# Mutating a minibinder against Neuromedin U

The target is a bacterial protein listed as Neuromedin U, possibly a single domain of it.

Target sequence: MEKGTGSDNWSAGPAFVALQMKGPWVYGGLATHLWSYSGSDHEVNLTSLQPFINYNLEDGWYLTSNPVITANWSADNGNVWTVPIGGGFGRVFKVGKQPVNASLRAFYNVESPETGADWQLQFQIQFLFPK

Starting binder sequence: EEIFVKLPADGPDEETLEKMFERALEQVAEELKKDGGDDDSEFKLIQVQNILEQLYPDQVAAQRQAAQNQ

Backbone model:
């Protein structure tokens, strides 16, 4: 049982995504729920809600907010919910023909488990492979 | 110009989420082709792809946090 994380093999559940574009706005949400299938030592009962909203600026810049709200129903009382608030900004740009994203986001947990962090700072660089 | 995508999926593991996002991008690409498929449409598709591809790493991080607090 070296890997108690991840959702492979013994967990499944529904997922739903909705997305809408209106002018410079792109927004929607992702909702998922995972259950463990059977006799696993690692019980999974996790709901995840991720509303997102981006506002597109000129030259590939954007503002963003996409907190992941989770409820871990396997956790003890008072440790079920993680509710961050926050957001950040980023830029989509090309290196040659390769689209790349760089972003910086900050979140504060207005609700979190006893051992969870109160805040997070996230910096990301991602390569976007067009299809 | 409004695009609405609804994708129920079989499960939220890495492969399933990638397939769900790929299908969402295909629907967005089809809607943008109806609007003419110019350079603005191509960049809009990249902007949507950026949003969707952010969701998966965020979900992985959240799942790891939840497991650590169990």
């Amino acid at each position: 049982m070296e890997k108690g994380t991840g959702s492979d093999n013994w967990s499944a559940g529904p997922a739903f995504v909705a997305l809408q574009m209106k002018g410079p706005w792109v927004y929607g949400g992702l909702a998922t729920h995972l259950w463990s299938y059977s006799g696993s030592d690692h019980e999974v009962n996790l709901t995840s809600l991720q509303p997102f909203i981006n506002y597109n600026l000129e030259d590939g810049w954007y503002l963003t907010s996409n907190p992941v709200i989770t409820a871990n129903w396997s956790a003890d009382n008072g440790n079920v919910w993680t509710v961050p608030i926050g957001g950040g900004f980023g830029r989509v740009f090309k290196v040659g023909k390769q689209p790349v994203n760089a972003s910086l986001r900050a979140f504060y947990n207005v609700e979190s488990p006893e051992t969870g962090a109160d805040w997070q700072l996230q910096f990301q660089i991602q390569f976007l492979f067009p299809k | 110009e409004e695009i609405f995508v609804k994708l129920p999926a079989d499960g939220p593991d890495e492969e399933t989420l990638e397939k769900m996002f790929e299908r969402a991008l295909e629907q967005v690409a089809e809607e943008l082709k109806k609007d003419g498929g110019d350079d603005d449409s191509e960049f809009k598709l990249i902007q949507v792809q950026n949003i969707l591809e952010q969701l998966y790493p965020d979900q992985v991080a959240a799942q790891r946090q939840a497991a650590q607090n169990q």

All structures and binding outcomes here are computed predictions, and none has been measured.

## The second helix and the target's C-terminal end

The first candidate changes binder Lys33 to Arg and Asn50 to Arg. Lys33, in the first helix, has no lasting target contact. Asn50, in the second, hydrogen-bonds to target Tyr62 and Asn101 and rests against Val92 and Leu128. The predicted change in binding is an increase, so this becomes the running best. Binder Arg33 stays out of the interface, while Arg50 lies against those same target residues and hydrogen-bonds to Asn54 and Asn56. Its longer reach may explain the gain, but neither mutation is tested alone.

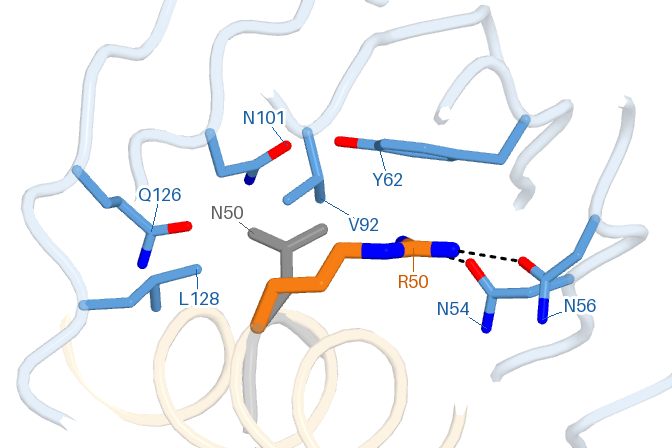
Binder Asn50 to Arg, with the old side chain gray, the new one orange and target residues including Asn54, Asn56 and Tyr62 blue. The close-ups each come from a single predicted structure, whose polar contacts are dashed; the description keeps to bonds found in a majority of the models.

Next comes binder Gln49 to Glu. The glutamine touches target Leu128 and hydrogen-bonds to the backbone of Phe129. At first look, the mutation seems to hurt predicted binding, and it is dropped. Glutamate keeps those contacts and also leans on target Phe129, but the binder shifts. A charge may suit this spot less well than a neutral amide.

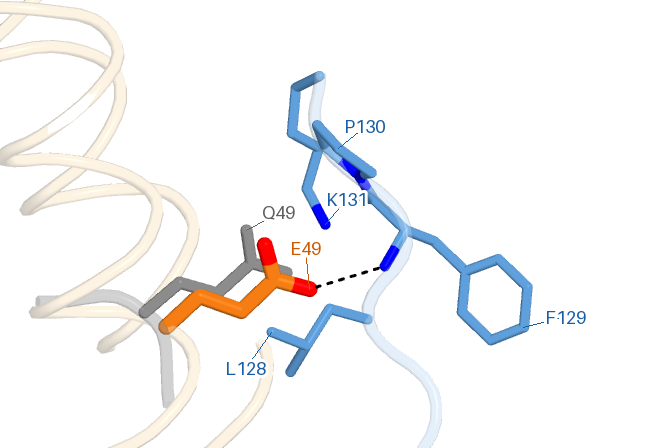
Binder Gln49 to Glu, beside target Leu128, Phe129, Pro130 and Lys131.

One helical turn along, binder Glu53 to Phe replaces a residue that meets target Gln126 through a backbone hydrogen bond. Set against the running best, this candidate is a weaker predicted binder and is left behind. The bond survives and the ring reaches target Leu128, but binder Phe43 and Ile46 lose touch with target Gly60 and Pro99, respectively. The bulky ring may disturb how the helix sits.

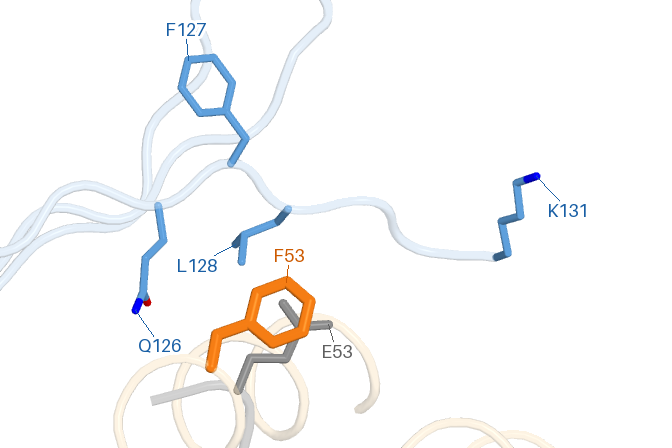
Binder Glu53 to Phe, near target Gln126, Phe127 and Leu128.

Binder Glu53 to Ser puts a small polar group at the same site beside target Gln126. The computed change in binding is essentially none, and Glu53 stays. The backbone bond again persists, suggesting that the position has little need of its charge.

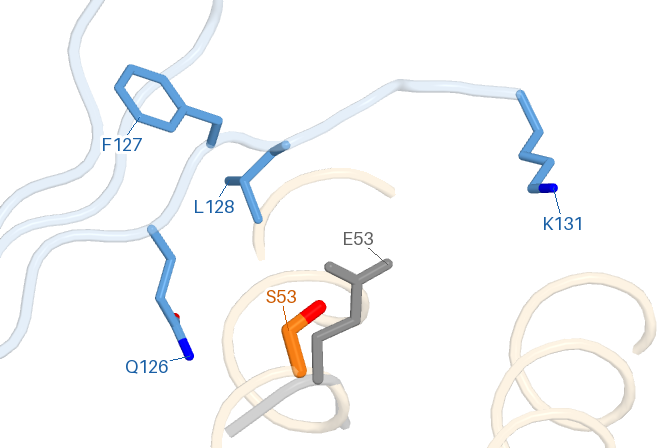
Binder Glu53 to Ser, near target Gln126, Phe127 and Leu128.

## The paired strand and the middle of the second helix

Binder Pro8 to Leu falls in the strand that pairs with a target strand, where the proline makes no consistent target contact. The mutation appears to help modelled binding and joins the running best. Leucine settles against target Phe16, and binder Lys6 gains contact with target Phe16 and Ala18. Leucine probably helps by covering an aromatic surface, and perhaps by regularizing the strand, since proline restricts the backbone and lacks an amide hydrogen.

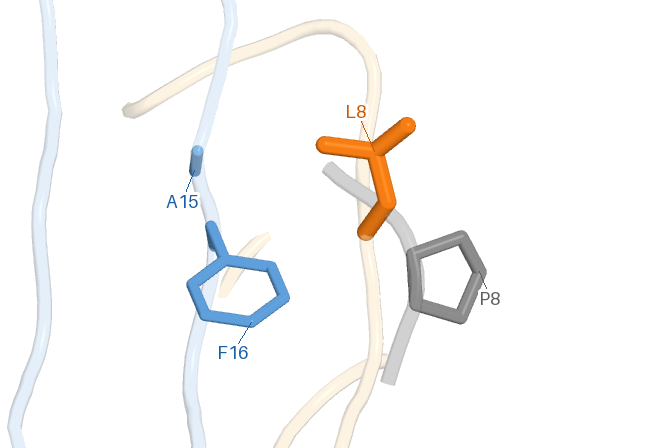
Binder Pro8 to Leu, with target Ala15 and Phe16.

On this background, binder Gln49 to Glu again replaces the amide that meets target Leu128 and the Phe129 backbone. Compared with the running best, the candidate is predicted to be a far weaker binder, and it is discarded. The local contacts survive, but the binder shifts and its N-terminal pairing slips: binder Ile3 bonds to the backbone of target Leu19 instead of Met21. The cost may therefore arise partly away from the mutation.

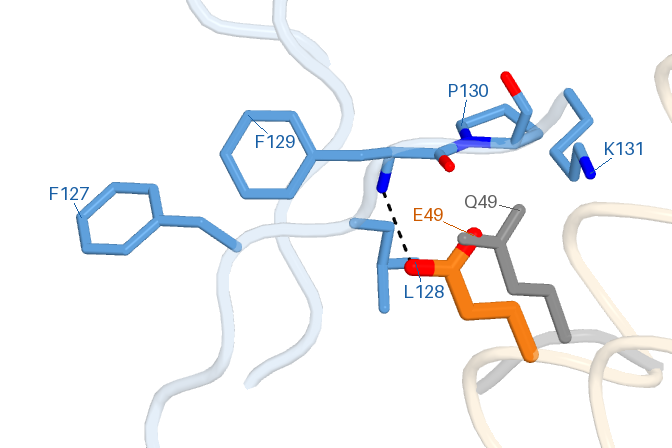
Binder Gln49 to Glu, with target Phe127 through Lys131.

Binder Ala9 to Asn alters a strand residue whose backbone pairs with target Ala15. The predicted change in binding is a large decrease, so alanine stays. That pairing holds, but binder Ile3 loses its backbone bond to target Met21, and binder Lys6 and Leu8 part from target Ala18 and Phe16, respectively. A larger, polar side chain plausibly fits poorly here and unsettles the strand.

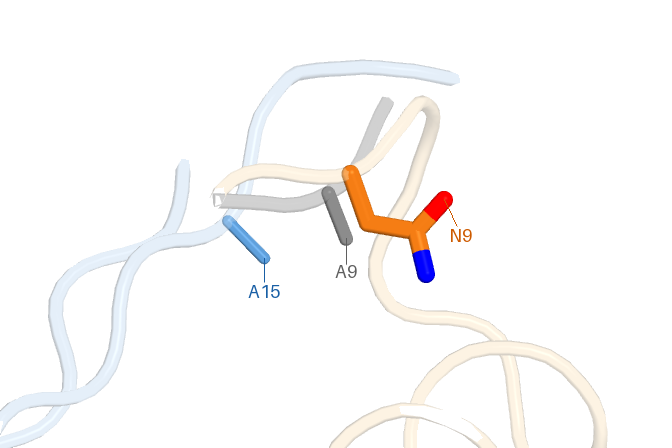
Binder Ala9 to Asn, beside target Ala15.

The next candidate combines binder Gln49 to Lys with Asp58 to Tyr. Gln49 meets target Leu128 and Phe129, while Asp58 hydrogen-bonds to target Gln50 and forms a salt bridge with Arg105. The pair seems to hurt predicted binding badly, and neither is kept. Lysine preserves the glutamine's contacts. Tyrosine hydrogen-bonds to target Arg105 and lies against it, Gln122 and Gln124, but cannot form a salt bridge. Either the lost charge pairing or the new charge at binder position 49 could be responsible.

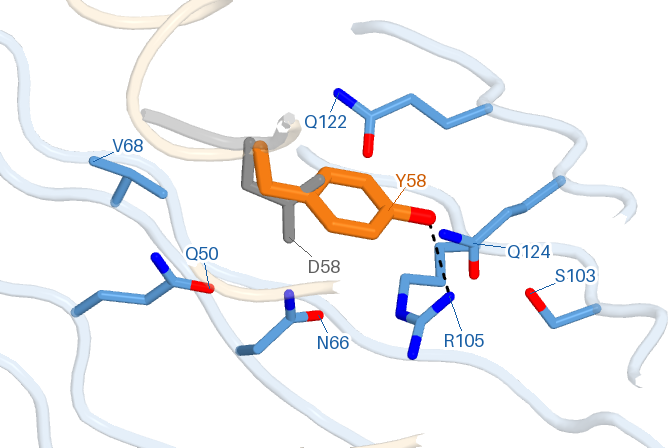
Binder Asp58 to Tyr, among target Gln50, Arg105, Gln122 and Gln124.

## The strand, its adjoining loop and the first helix

Binder Pro12 to Ala changes a loop residue resting on target Gly13, Thr32 and Leu34. Set against the running best, this candidate is a stronger predicted binder and takes its place. Alanine gives up target Leu34, keeps Thr32 and forms a backbone-to-backbone hydrogen bond with Gly13. Removing the proline ring frees an amide hydrogen, which likely lets the backbone pairing extend into the loop.

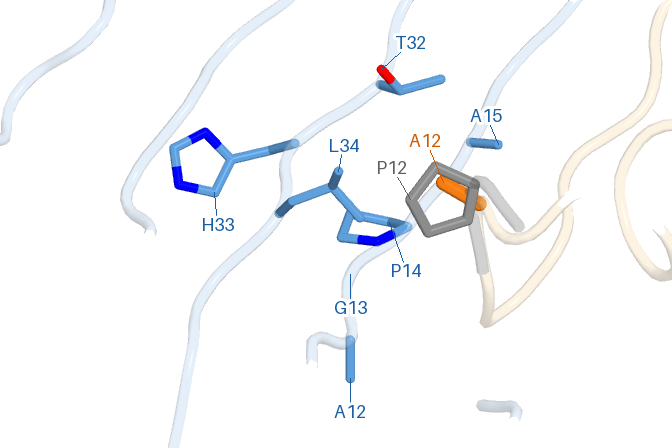
Binder Pro12 to Ala, with target Gly13, Thr32 and Leu34.

Binder Lys6 to Glu reverses the charge of a strand residue touching target Phe16 and Ala18. The expected change in binding is negligible, and lysine remains. Glutamate touches the same residues, so the sign of the charge appears to matter little.

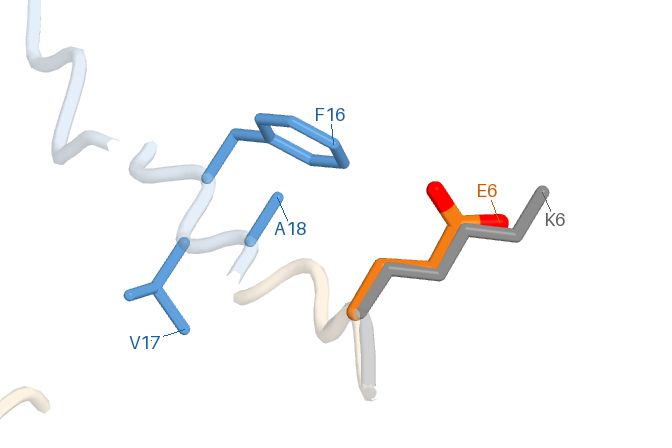
Binder Lys6 to Glu, with target Phe16, Val17 and Ala18.

Binder Gly11 to Ser arrives together with Gln49 to Glu. The glycine pairs with the backbone of target Gly13, and the glutamine still meets target Leu128 and Phe129. The combination appears to hurt modelled binding and is set aside. Both new residues retain these contacts, while binder Glu22 loses its salt bridge to target Lys131. The result fits the earlier behavior of Glu49, leaving the serine's own effect unknown.

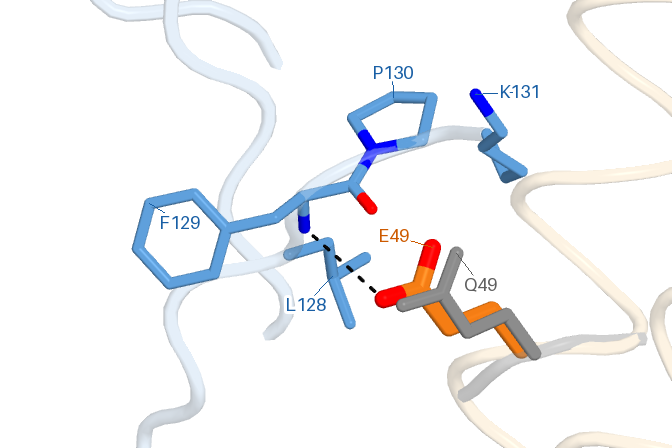
Binder Gln49 to Glu, alongside target Leu128 through Lys131.

Binder Leu7 to Val shortens a residue that both lies against target Val17 and pairs with its backbone. The candidate is predicted to bind about as well as the running best, which keeps leucine. Valine holds both interactions, probably because it too is hydrophobic and sits comfortably in strands.

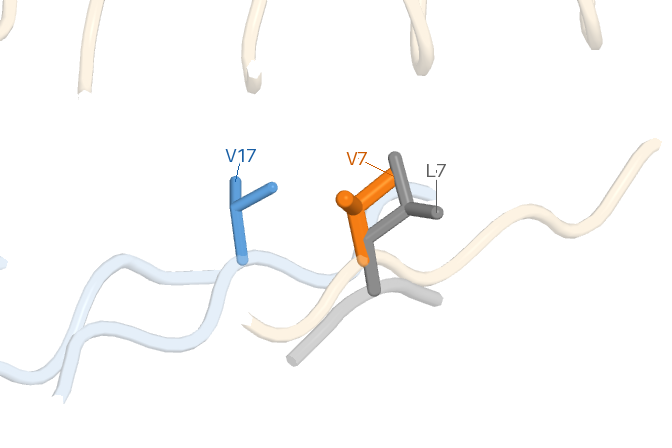
Binder Leu7 to Val, beside target Val17.

In the first helix, binder Met20 to Phe replaces another neighbor of target Val17. The computed change in binding is a steep decrease, and methionine stays. The ring touches target Ala15 as well as Val17, but binder Phe21 loses target Val17 and binder Lys6 loses target Ala18. A rigid ring may crowd a space to which flexible methionine adapts.

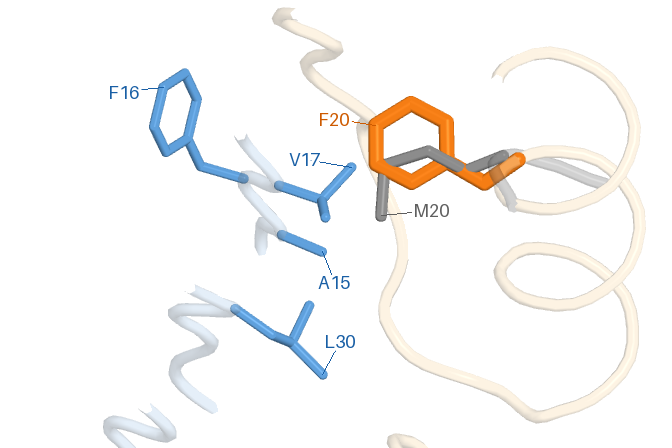
Binder Met20 to Phe, with target Ala15, Phe16, Val17 and Leu30.

## The second helix across the target's strands

Binder Asp10 to Gly is paired with Arg50 to Ala. The aspartate only grazes target Gly13 and Pro14, whereas the arginine hydrogen-bonds to target Asn54 and Asn56 and contacts Tyr62, Val92, Asn101 and Leu128. The pair seems to hurt predicted binding severely and is dropped. Glycine remains just as peripheral, while alanine no longer reaches target Asn54, Asn56, Tyr62 or Val92. Losing the arginine is the likelier cause, although a more flexible loop could contribute.

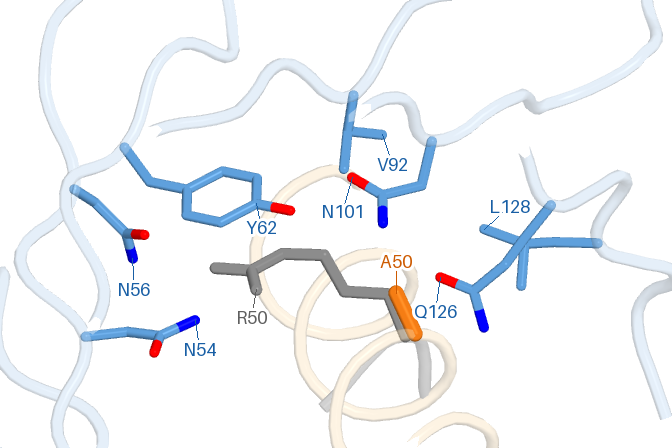
Binder Arg50 to Ala, among target Asn54, Asn56, Tyr62, Val92, Asn101 and Leu128.

Another candidate joins binder Glu22 to Gln with Gln59 to Thr. Glu22, in the first helix, forms a salt bridge with target Lys131. Gln59, in the second, hydrogen-bonds to target Thr32 and touches Ser48. Set against the running best, this is a roughly equivalent predicted binder, and it is not adopted. The salt bridge disappears, binder Thr59 bonds to target Gln50, and binder Gln63 picks up target Thr32. The rearranged hydrogen bonds may offset the losses.

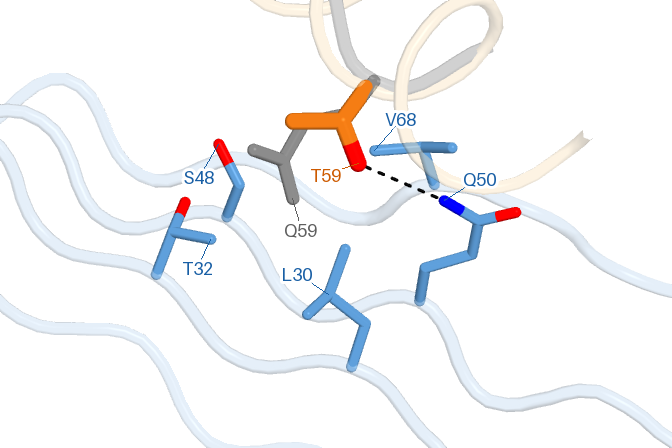
Binder Gln59 to Thr, with target Thr32, Ser48 and Gln50.

Binder Ile46 to Leu moves the branch point of a side chain resting on target Pro99. The predicted change in binding is close to none, so isoleucine stays. Leucine additionally reaches target Val92 and Leu128, while binder Arg50 loses its hydrogen bond to target Asn56. These effects may cancel.

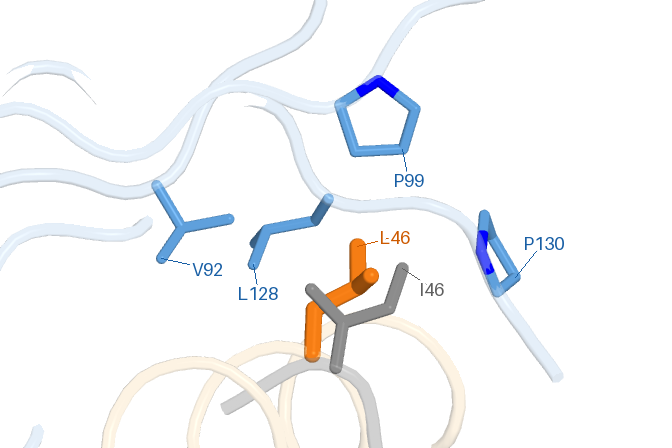
Binder Ile46 to Leu, among target Val92, Pro99 and Leu128.

Binder Gln49 to Val comes with Gln54 to Tyr. Gln49 touches target Leu128 and bonds to the Phe129 backbone, and binder Gln54 hydrogen-bonds to target Gln124. The pair appears to hurt modelled binding, and neither is carried forward. Tyrosine hydrogen-bonds to target Tyr62, Asn101 and Ser103 and lies against Arg105, Gln124 and Gln126. Valine touches target Leu128 and Pro130 but loses the Phe129 bond. That loss may outweigh the tyrosine's new contacts, though the two effects cannot be separated.

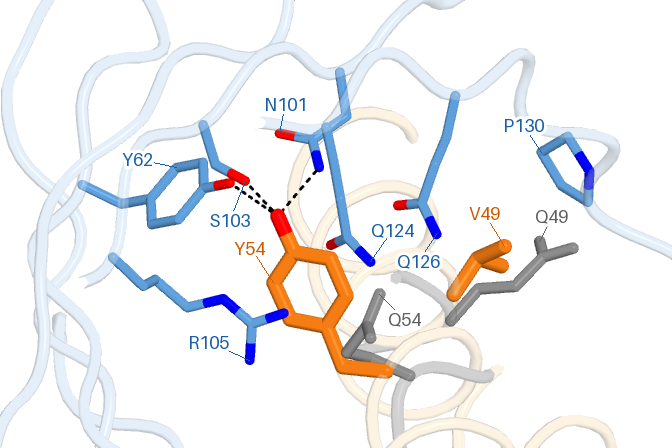
Binder Gln54 to Tyr and Gln49 to Val, with target Tyr62, Asn101, Ser103, Arg105, Gln124 and Pro130.

## The whole interface

The best design carries Pro8 to Leu, Pro12 to Ala, Lys33 to Arg and Asn50 to Arg. It is predicted to bind far better than the starting design, with a confidently modelled interface.

Final binder sequence: EEIFVKLLADGADEETLEKMFERALEQVAEELRKDGGDDDSEFKLIQVQRILEQLYPDQVAAQRQAAQNQ

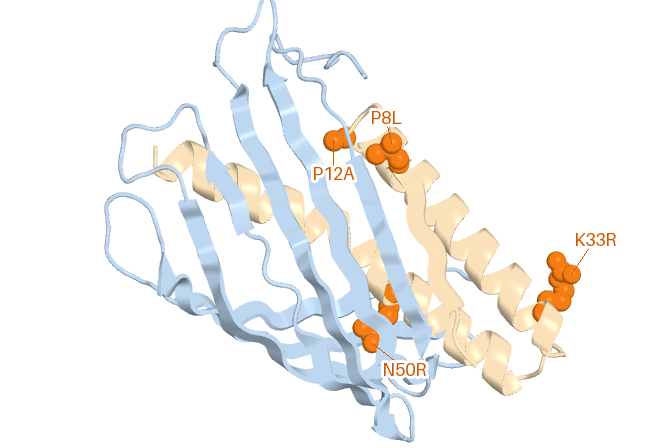
The final complex, with the target pale blue, the binder pale orange and side chains that differ from the start as orange spheres.

The predictions favor a binder strand and loop that pair with the target backbone from Gly13 to Met21. On the binder, they prefer leucine to proline at position 8, where it covers target Phe16, and alanine to proline at 12. They also favor a small residue at 9 and flexible methionine at 20, with asparagine and phenylalanine, respectively, to be avoided there.

Along the binder's second helix, the favored arrangement has a neutral amide at 49 for the backbone of target Phe129, a long hydrogen-bond donor at 50 for target Asn54 and Asn56, and an acid at 58 for target Arg105. The evidence for 50 and 58 comes only from paired mutations. Binder Glu6, Val7, Leu46 and Ser53 are each tolerated without predicted gain. The predictions disfavor glutamate at 49 and phenylalanine at 53, even where these add local contacts.